The starting design is a nanobody (VHH) modelled against 8-oxo-dGTP diphosphatase from Dielma fastidiosa, where it lies across several strands, their neighbouring loops and a short helical stretch.

Target sequence: MKQVAAAIIYNNKNEILICQRQAGGSCSELWEFPGGKLEAGESLEACAVRECKEELNADIKILELYEESTYVYPENEIHFAFYKAMLMNDELHMNVHQRIAWVSPSQIDEYPFCPADIEMIQRIKKEAEQFIK

Starting nanobody: QLQLVESGGGLVQAGGSLRLSCTASGSSAVLGWFRQGPGKEREFVASIDLYLDDTYYADSVKGRFTISRDNAKNTLYLQMNSLKSEDTAVYYCAAISRYTRRMEYDHWGKGTRVTVSS

A model of the two together, with the target as the first chain:
């Protein structure tokens, strides 16, 4: 089983950080939440923190586990853990992505996301609409 | 609607090499190669996880076949080396198109025939 941690990073305006993968890579030019594979000896929370620092120079404070899912296919299984987090610093660097954007939760589905993130995007938008209405 | 189109099949002598291609019309979670030999059930050959970039191989092809992709062209490849008569089959490109609780290969190409002659 492979394990992946990702962060739904909020700023003080209740906007979410989303990241566009580079052309030519996996999910070429699609949008995602920052994150990556669990390494030996670390927790999923620590993985999310480490990946955000590596990919974006982002210092995050984990707020809560938002959603986790396990997907089983014939060759393997993948566990995803998505954490809500708050951005703690102002200086972001795109070390692996070609673009980043801050988006409102109600408009997040206007971006084409990697397949692994689509269910999460739908949940985020649905919850935002329930609170605004 | 995800579509998969294979090419590159043909006749090759044992010990030879052949490269198969599969062009995908959209994104997916997993891309793979399967094959069906004469009178046999379709069997797994190789796959690649498009989120993790991890590759998987059937034991019968490890060390001889290499799966790869060109993401800019949305094209999956199967490099087949040291071919044996047992590799004779119709080779299918397949995809798992979305993340669901039970992920199954739900899109299939029409296949490309590979014949390995002695």
């Amino acid at each position: 089983m492979k394990q992946v941690a990702a962060a739904i990073i909020y700023n003080n305006k209740n906007e979410i950080l989303i990241c566009q993968r580079q052309a030519g890579g996996s999910c070429s030019e699609l949008w995602e939440f920052p994150g990556g594979k669990l390494e030996a000896g670390e927790s999923l929370e620590a993985c999310a923190v480490r990946e955000c620092k590596e990919e974006l120079n982002a210092d995050i404070k984990i707020l809560e586990l938002y959603e986790e899912s396990t997907y089983v296919y014939p060759e393997n299984e993948i566990h995803f853990a998505f954490y809500k987090a708050m951005l703690m610093n102002d200086e972001l660097h795109m070390n692996v992505h070609q673009r980043i954007a801050w988006v409102s939760p109600s408009q997040i589905d206007e971006y084409p996301f990697c397949p692994a993130d689509i269910e999460m995007i739908q949940r985020i938008k649905k919850e935002a609409e329930q609170f605004i209405k | 609607q995800l579509q998969l189109v294979e090419s590159g099949g043909g006749l090759v002598q044992a010990g030879g090499s052949l490269r198969l291609s599969c062009t995908a019309s959209g994104s997916s979670a997993v891309l793979g190669w399967f094959r069906q030999g004469p009178g046999k059930e379709r069997e797994f050959v190789a796959s690649i996880d498009l989120y993790l970039d991890d590759t998987y191989y059937a034991d019968s092809v490890k060390g001889r076949f290499t799966i790869s992709r060109d993401n800019a062209k949305n094209t999956l490849y199967l490099q087949m080396n040291s071919l044996k008569s047992e590799d004779t089959a119709v080779y299918y490109c397949a995809a798992i198109s979305r993340y669901t609780r039970r992920m199954e290969y739900d899109h299939w190409g029409k296949g490309t025939r590979v014949t390995v002659s002695s």

Residues are numbered sequentially along each chain, not by an antibody scheme. Binder Y51, L52 and Y99 cover a largely nonpolar patch made of target V4, Y71, I78, F80, P115 and A116. Binder V30, D49, Y56, I96 and M103 surround target Y73, while binder F44, S47 and Y105 meet target E75. Every effect on binding described here, like every structure, is a computed estimate that experiments would have to confirm.

Binder D53 hydrogen-bonds to S26 in a target loop. What does the replacement D53L do?

It gives a poorer predicted binder, so the start remains the working design. Leucine rests against target S26, but its side chain cannot hydrogen-bond, and binder R69 and N71 also lose bonds to this loop. A new backbone bond from binder Y51 to target S26 apparently does not make up for them.

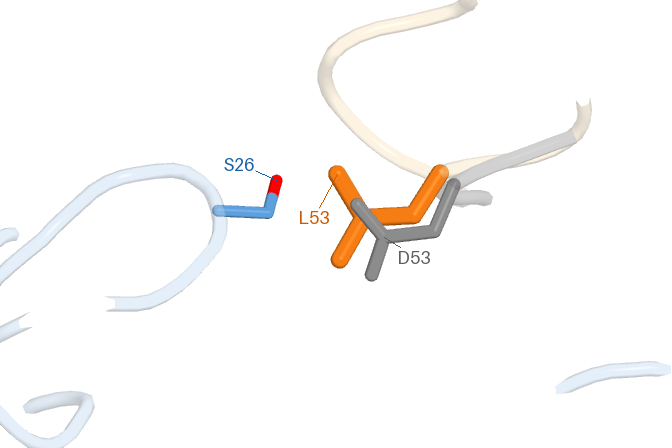
D53L beside target S26, with the old side chain gray, the new one orange and the target blue. Dashes in these pictures mark polar contacts in a single prediction; the text counts only contacts that most of the models share.

The ring of binder Y51 lies against target V4, F80 and A116. How does Y51N fare?

This design is predicted to bind more weakly and is set aside. Asparagine touches target C27 and A116 and makes a backbone hydrogen bond with target R21, but leaves V4 and F80. A small polar group is probably a poor substitute for a ring on that hydrophobic surface.

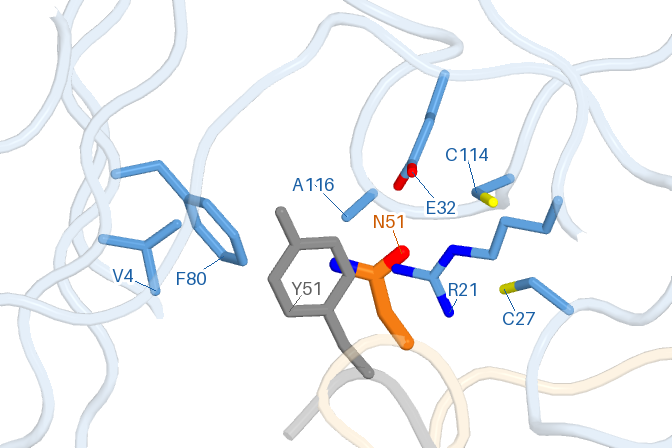
Y51N among target V4, R21, C27, F80 and A116.

Binder L52 contacts target K2, K37 and I78, whereas binder R98 has no lasting partner on the target. What follows from L52F together with R98Y?

The pair makes a far poorer predicted binder, and the working design stays as it is. The nanobody cannot be placed reliably on the target, so there are no contacts to explain the drop or to assign it to either replacement.

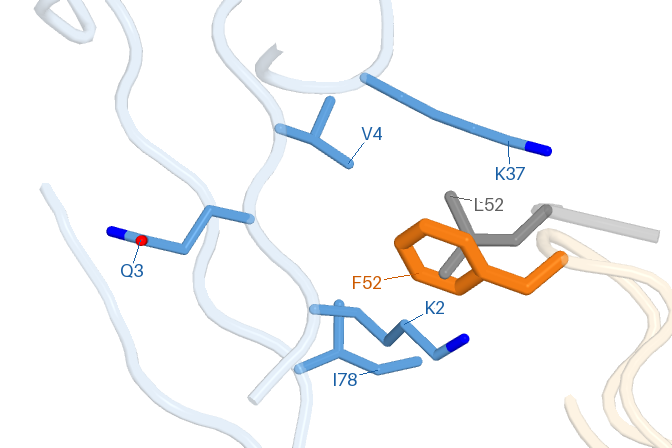
L52F with target K2, Q3, V4, K37 and I78.

Binder Y99 sits against target Y71, F80, P115 and A116. What happens when Y99F removes its hydroxyl?

Predicted binding is about the same, and tyrosine stays. Phenylalanine keeps target Y71, P115 and A116, though not F80, which suggests that the ring does most of the work here.

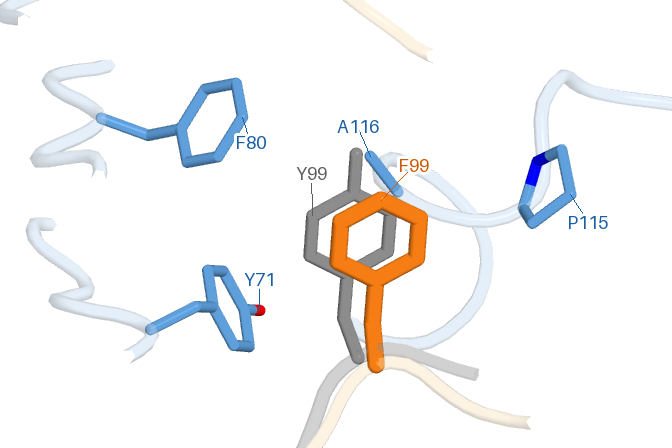
Y99F with target Y71, F80, P115 and A116.

Suppose Y99F, on that same patch, comes with A29L, at a binder position that has no consistent target contact. What then?

The design is predicted to bind about as tightly as before, and neither replacement is kept. Binder L29 reaches target P115, and binder R101 gains contact with target Y71 and a salt bridge to target E119. Losses may offset these gains, as binder Y51 leaves target V4 and binder M103 leaves target Y71.

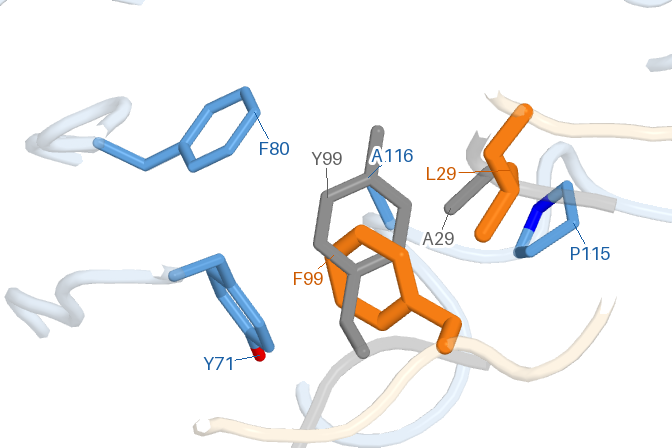
Y99F and A29L near target Y71, F80, P115 and A116.

Binder S27 only grazes target L30 and P115. What is the effect of S27V?

The result is a better predicted binder and becomes the working design. Valine settles against both target residues with no other contact changing. Its branched, nonpolar side chain probably suits these neighbours better than a hydroxyl does in this pose.

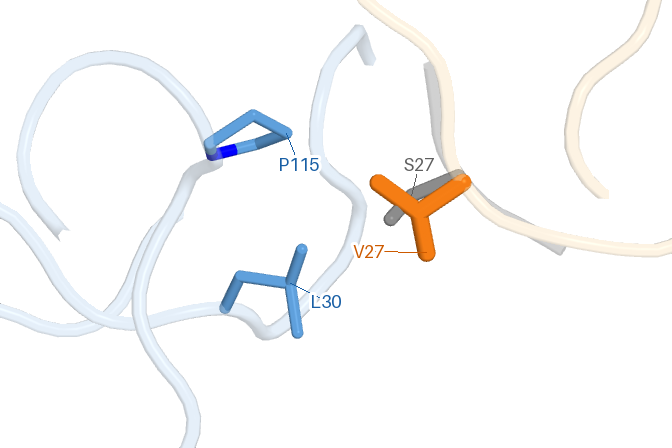
S27V beside target L30 and P115.

Binder V30 touches target Y73, and binder D53 bonds to target S26. With V27 in place, how do V30M and D53H perform?

Together they are predicted to bind more weakly, and both are dropped. Each new residue keeps the old partner, but binder R69 loses its hold on target S26 and binder Y51 loses a backbone bond to target R21. The larger side chains may displace their neighbours, though their separate effects are unknown.

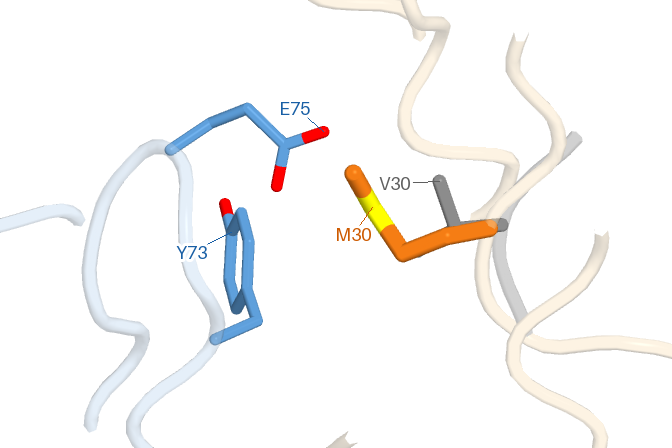
V30M near target Y73 and E75.

Binder Y99 covers target Y71, F80, P115 and A116, while binder R101 pairs backbone to backbone with target V72. What comes of Y99R with R101V?

Predicted binding is far weaker, so the working design is unchanged. Binder V101 preserves the backbone bond, but R99 no longer touches target P115, and binder V27 slips off target L30. Placing a charge on a nonpolar patch is a plausible cause, although removing the arginine at 101 could also contribute.

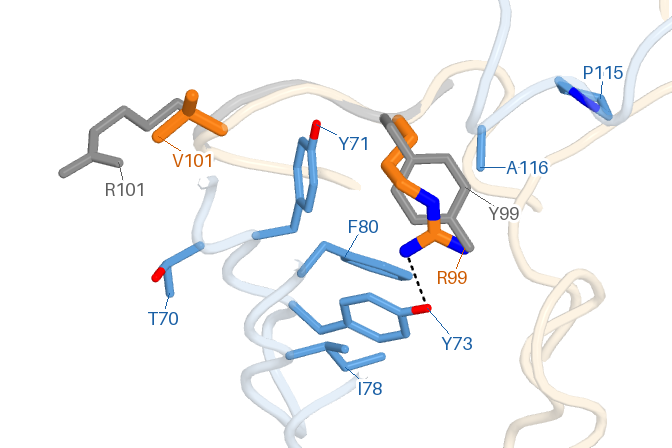
Y99R and R101V with target residues including Y71, F80, P115 and A116.

Binder M103 lies on target Y71 and Y73 and shares a backbone hydrogen bond with target V72. What if M103E accompanies Y99F, whose tyrosine also touches target Y71?

This is a much poorer predicted binder and is not kept. Glutamate retains the backbone bond and target Y73 but loses Y71, while binder F99 loses target P115. Since Y99F alone is neutral in the starting design, suspicion falls mainly on the carboxylate placed beside the target's aromatic rings.

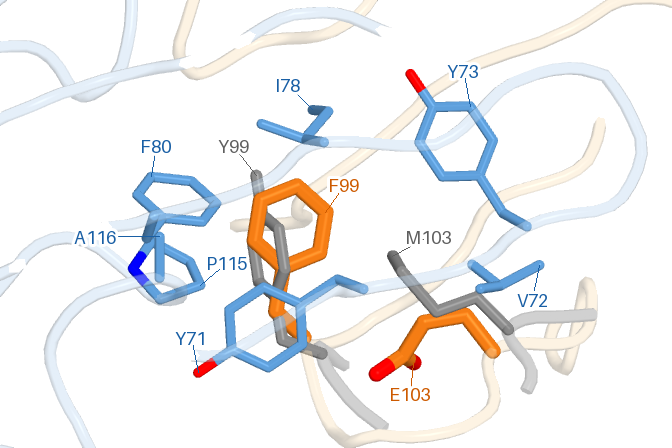
Y99F and M103E with target residues including Y71, V72, Y73 and P115.

Binder V27 touches target L30 and P115. Binder Y56 hydrogen-bonds to target Y73 and N76 and lies against them and E75. How does V27M with Y56N compare?

It is predicted to bind more weakly than the working design, which stands. Binder M27 keeps only target P115, and binder N56 only target E75. The bond from binder D49 to target Y73 also goes. Asparagine is probably too short to span the loop as tyrosine does, but the methionine may share the cost.

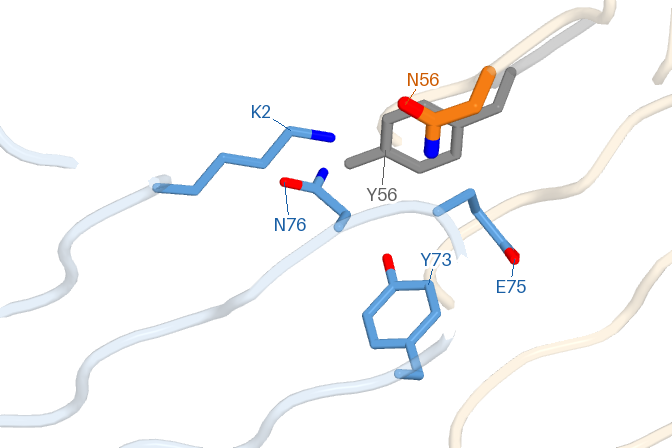
Y56N with target K2, Y73, E75 and N76.

In the working design, binder L52 contacts target K2, V4 and K37, and binder T100 just brushes target Y71. What do L52F and T100V do together?

They give a design predicted to bind more tightly, and both join V27 in the working design. Phenylalanine keeps leucine's partners and adds target I78, perhaps filling the space more fully, while valine still hardly meets target Y71. Neither can take sole credit. The result does make R98Y the likelier culprit in the earlier pairing with L52F.

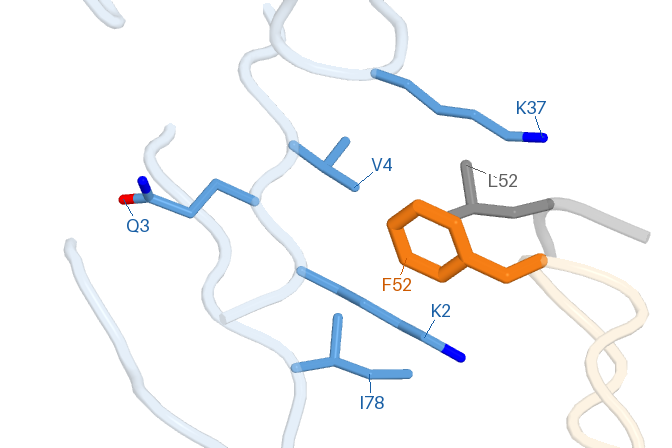
L52F among target K2, Q3, V4, K37 and I78.

Binder V100 has only a glancing contact with target Y71. What does the longer side chain of V100M bring?

A poorer predicted binder results, and valine stays. Methionine makes no closer contact with target Y71, and binder M103 stops resting on target V72. The contacts explain little, so the effect may work through the shape of the binder's loop.

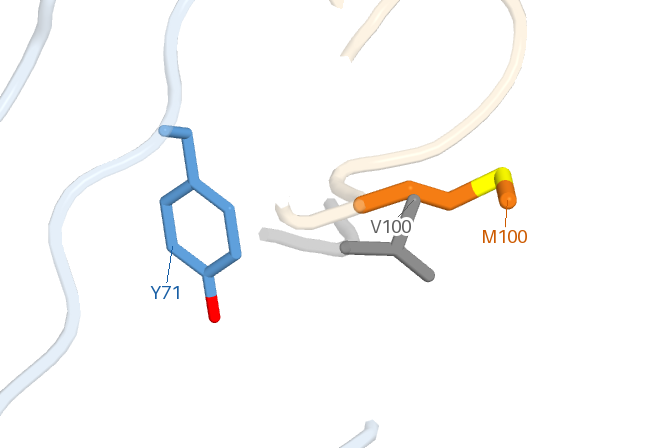
V100M beside target Y71.

Binder V30 rests on target Y73, and binder Y56 now hydrogen-bonds to target K2, Y73 and N76. What happens with V30E and Y56R?

The design is predicted to bind far more weakly and is discarded. Arginine forms a salt bridge with target E75 but gives up tyrosine's bonds, and binder F44 and S47 lose their contacts with E75. Glutamate still touches target Y73, bringing a charge to its ring. The new salt bridge seems unable to repay the disruption around it.

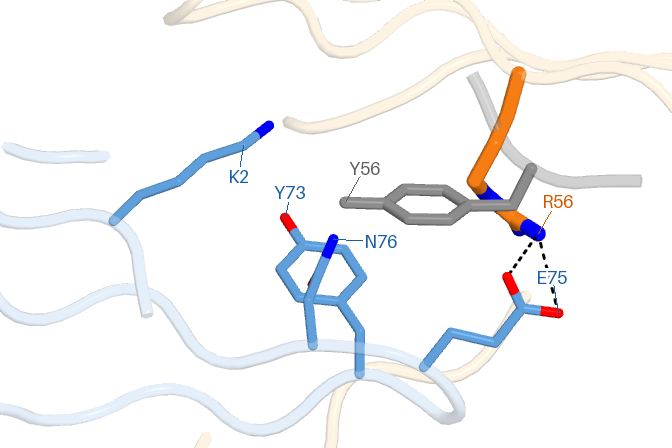
Y56R with target K2, Y73, E75 and N76.

Binder L50 now scarcely reaches target S26, and binder D54 forms a salt bridge with target K2. Where do L50N and D54G lead?

They lead to a far poorer predicted binder, and neither is retained. Asparagine only skims target S26, C27 and P115, glycine cannot make the salt bridge, and binder D49 and Y56 lose their bonds to target Y73. Lost charge pairing and a more flexible loop could both matter, but the replacements are not tested separately.

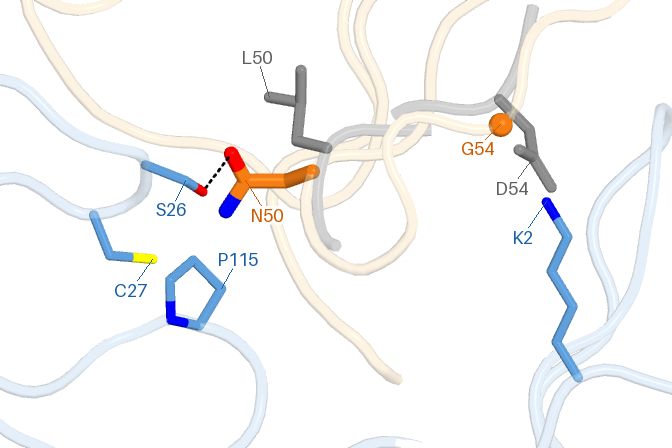
L50N and D54G with target K2, S26, C27 and P115.

Binder M103 runs along target Y71, V72 and Y73, with its backbone bonded to that of V72. How does M103L fare?

Predicted binding is much weaker, so methionine remains. Leucine touches the same residues, yet both it and binder R101 lack the backbone bonds to target V72, and binder Y56 comes away from target Y73. Hydrophobicity alone seems insufficient: the unbranched, flexible methionine may fit the rings while letting the backbones meet.

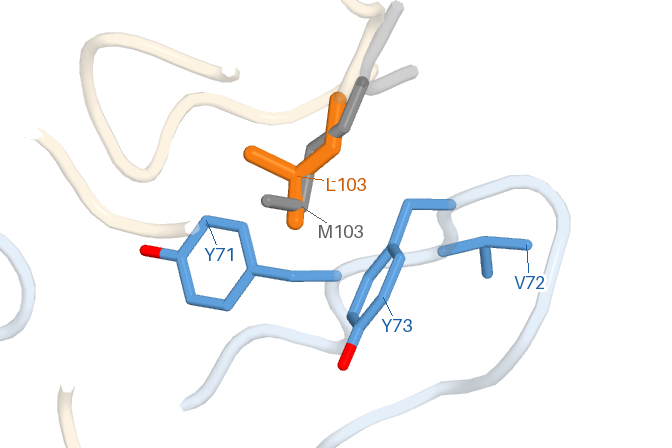
M103L along target Y71, V72 and Y73.

Binder V27 now rests only on target P115, and binder V100 remains at the fringe of target Y71. What if V27S and V100T restore the original residues?

The design is a poorer predicted binder and is not adopted. Serine and threonine make much the same contacts as the valines, but binder R101 and M103 lose their backbone bonds to target V72. This suggests an indirect effect on how that binder loop sits.

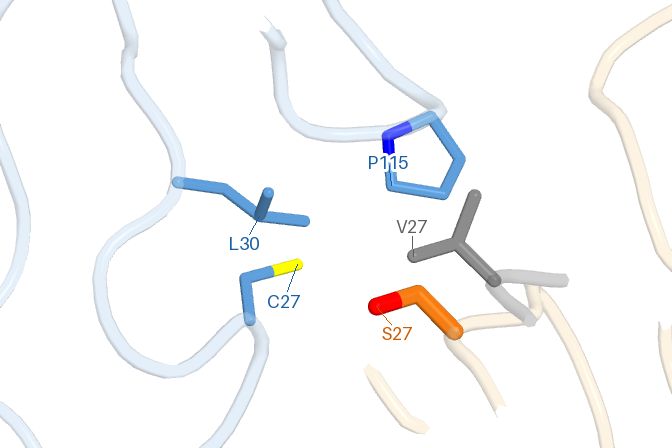
V27S near target C27, L30 and P115.

And what does V27S do alone, changing the binder residue against target P115 while V100 stays?

Predicted binding is essentially unchanged, and the working design keeps valine. Serine also contacts target P115, so valine's earlier advantage may depend on reaching target L30, which it no longer does. Comparison with the previous design points to V100T as the cause of that loss, at least when serine occupies position 27.

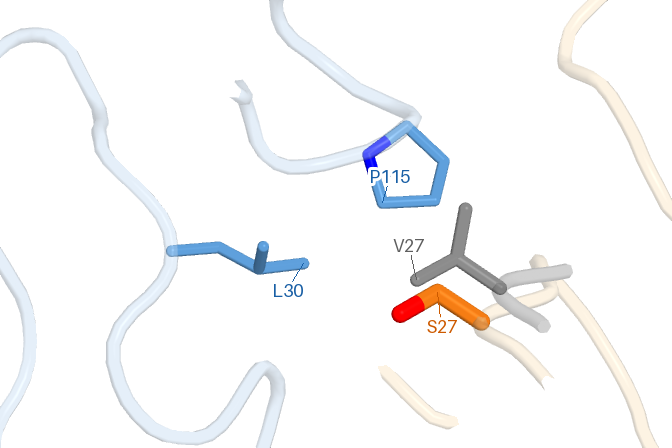
V27S beside target L30 and P115.

The best design overall carries S27V, L52F and T100V. It is predicted to bind more tightly than the start, with moderate confidence in the modelled interface.

Final nanobody: QLQLVESGGGLVQAGGSLRLSCTASGVSAVLGWFRQGPGKEREFVASIDLYFDDTYYADSVKGRFTISRDNAKNTLYLQMNSLKSEDTAVYYCAAISRYVRRMEYDHWGKGTRVTVSS

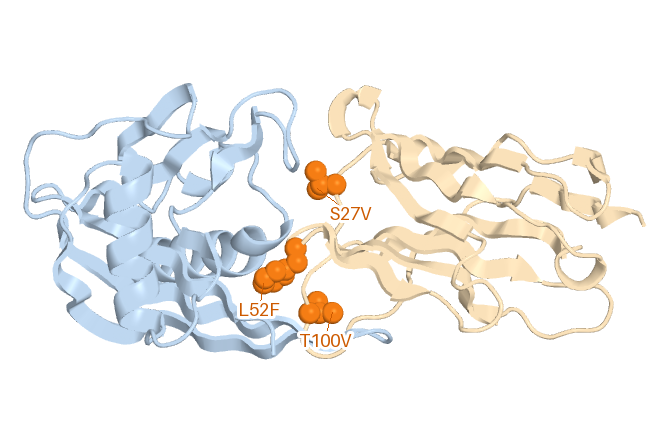
The final complex, with the target pale blue, the binder pale orange and side chains that differ from the start as orange spheres.

On this target, the predictions favor aromatic rings at binder positions 51, 52 and 99, covering target V4, Y71, I78, F80, P115 and A116. The hydroxyl at 99 appears dispensable, and the gain with F52 is seen only alongside V100. They also favor methionine at binder 103, with backbone pairing to target V72, and valine over methionine or threonine at binder 100 despite its slight contact. Valine at binder 27 helps in one setting and is matched by serine in another.

Around this core, the favored designs keep a polar network: binder D49 and Y56 bonded to target Y73, binder D54 paired with target K2, and binder S47 and Y105 bonded to target E75. The predictions argue against a small polar residue at binder 51 and against leucine at 53 or 103. Less certainly, because the evidence comes from paired replacements, they discourage charges at binder 30, 99 and 103, tyrosine at 98, and the loss of Y56 or D54.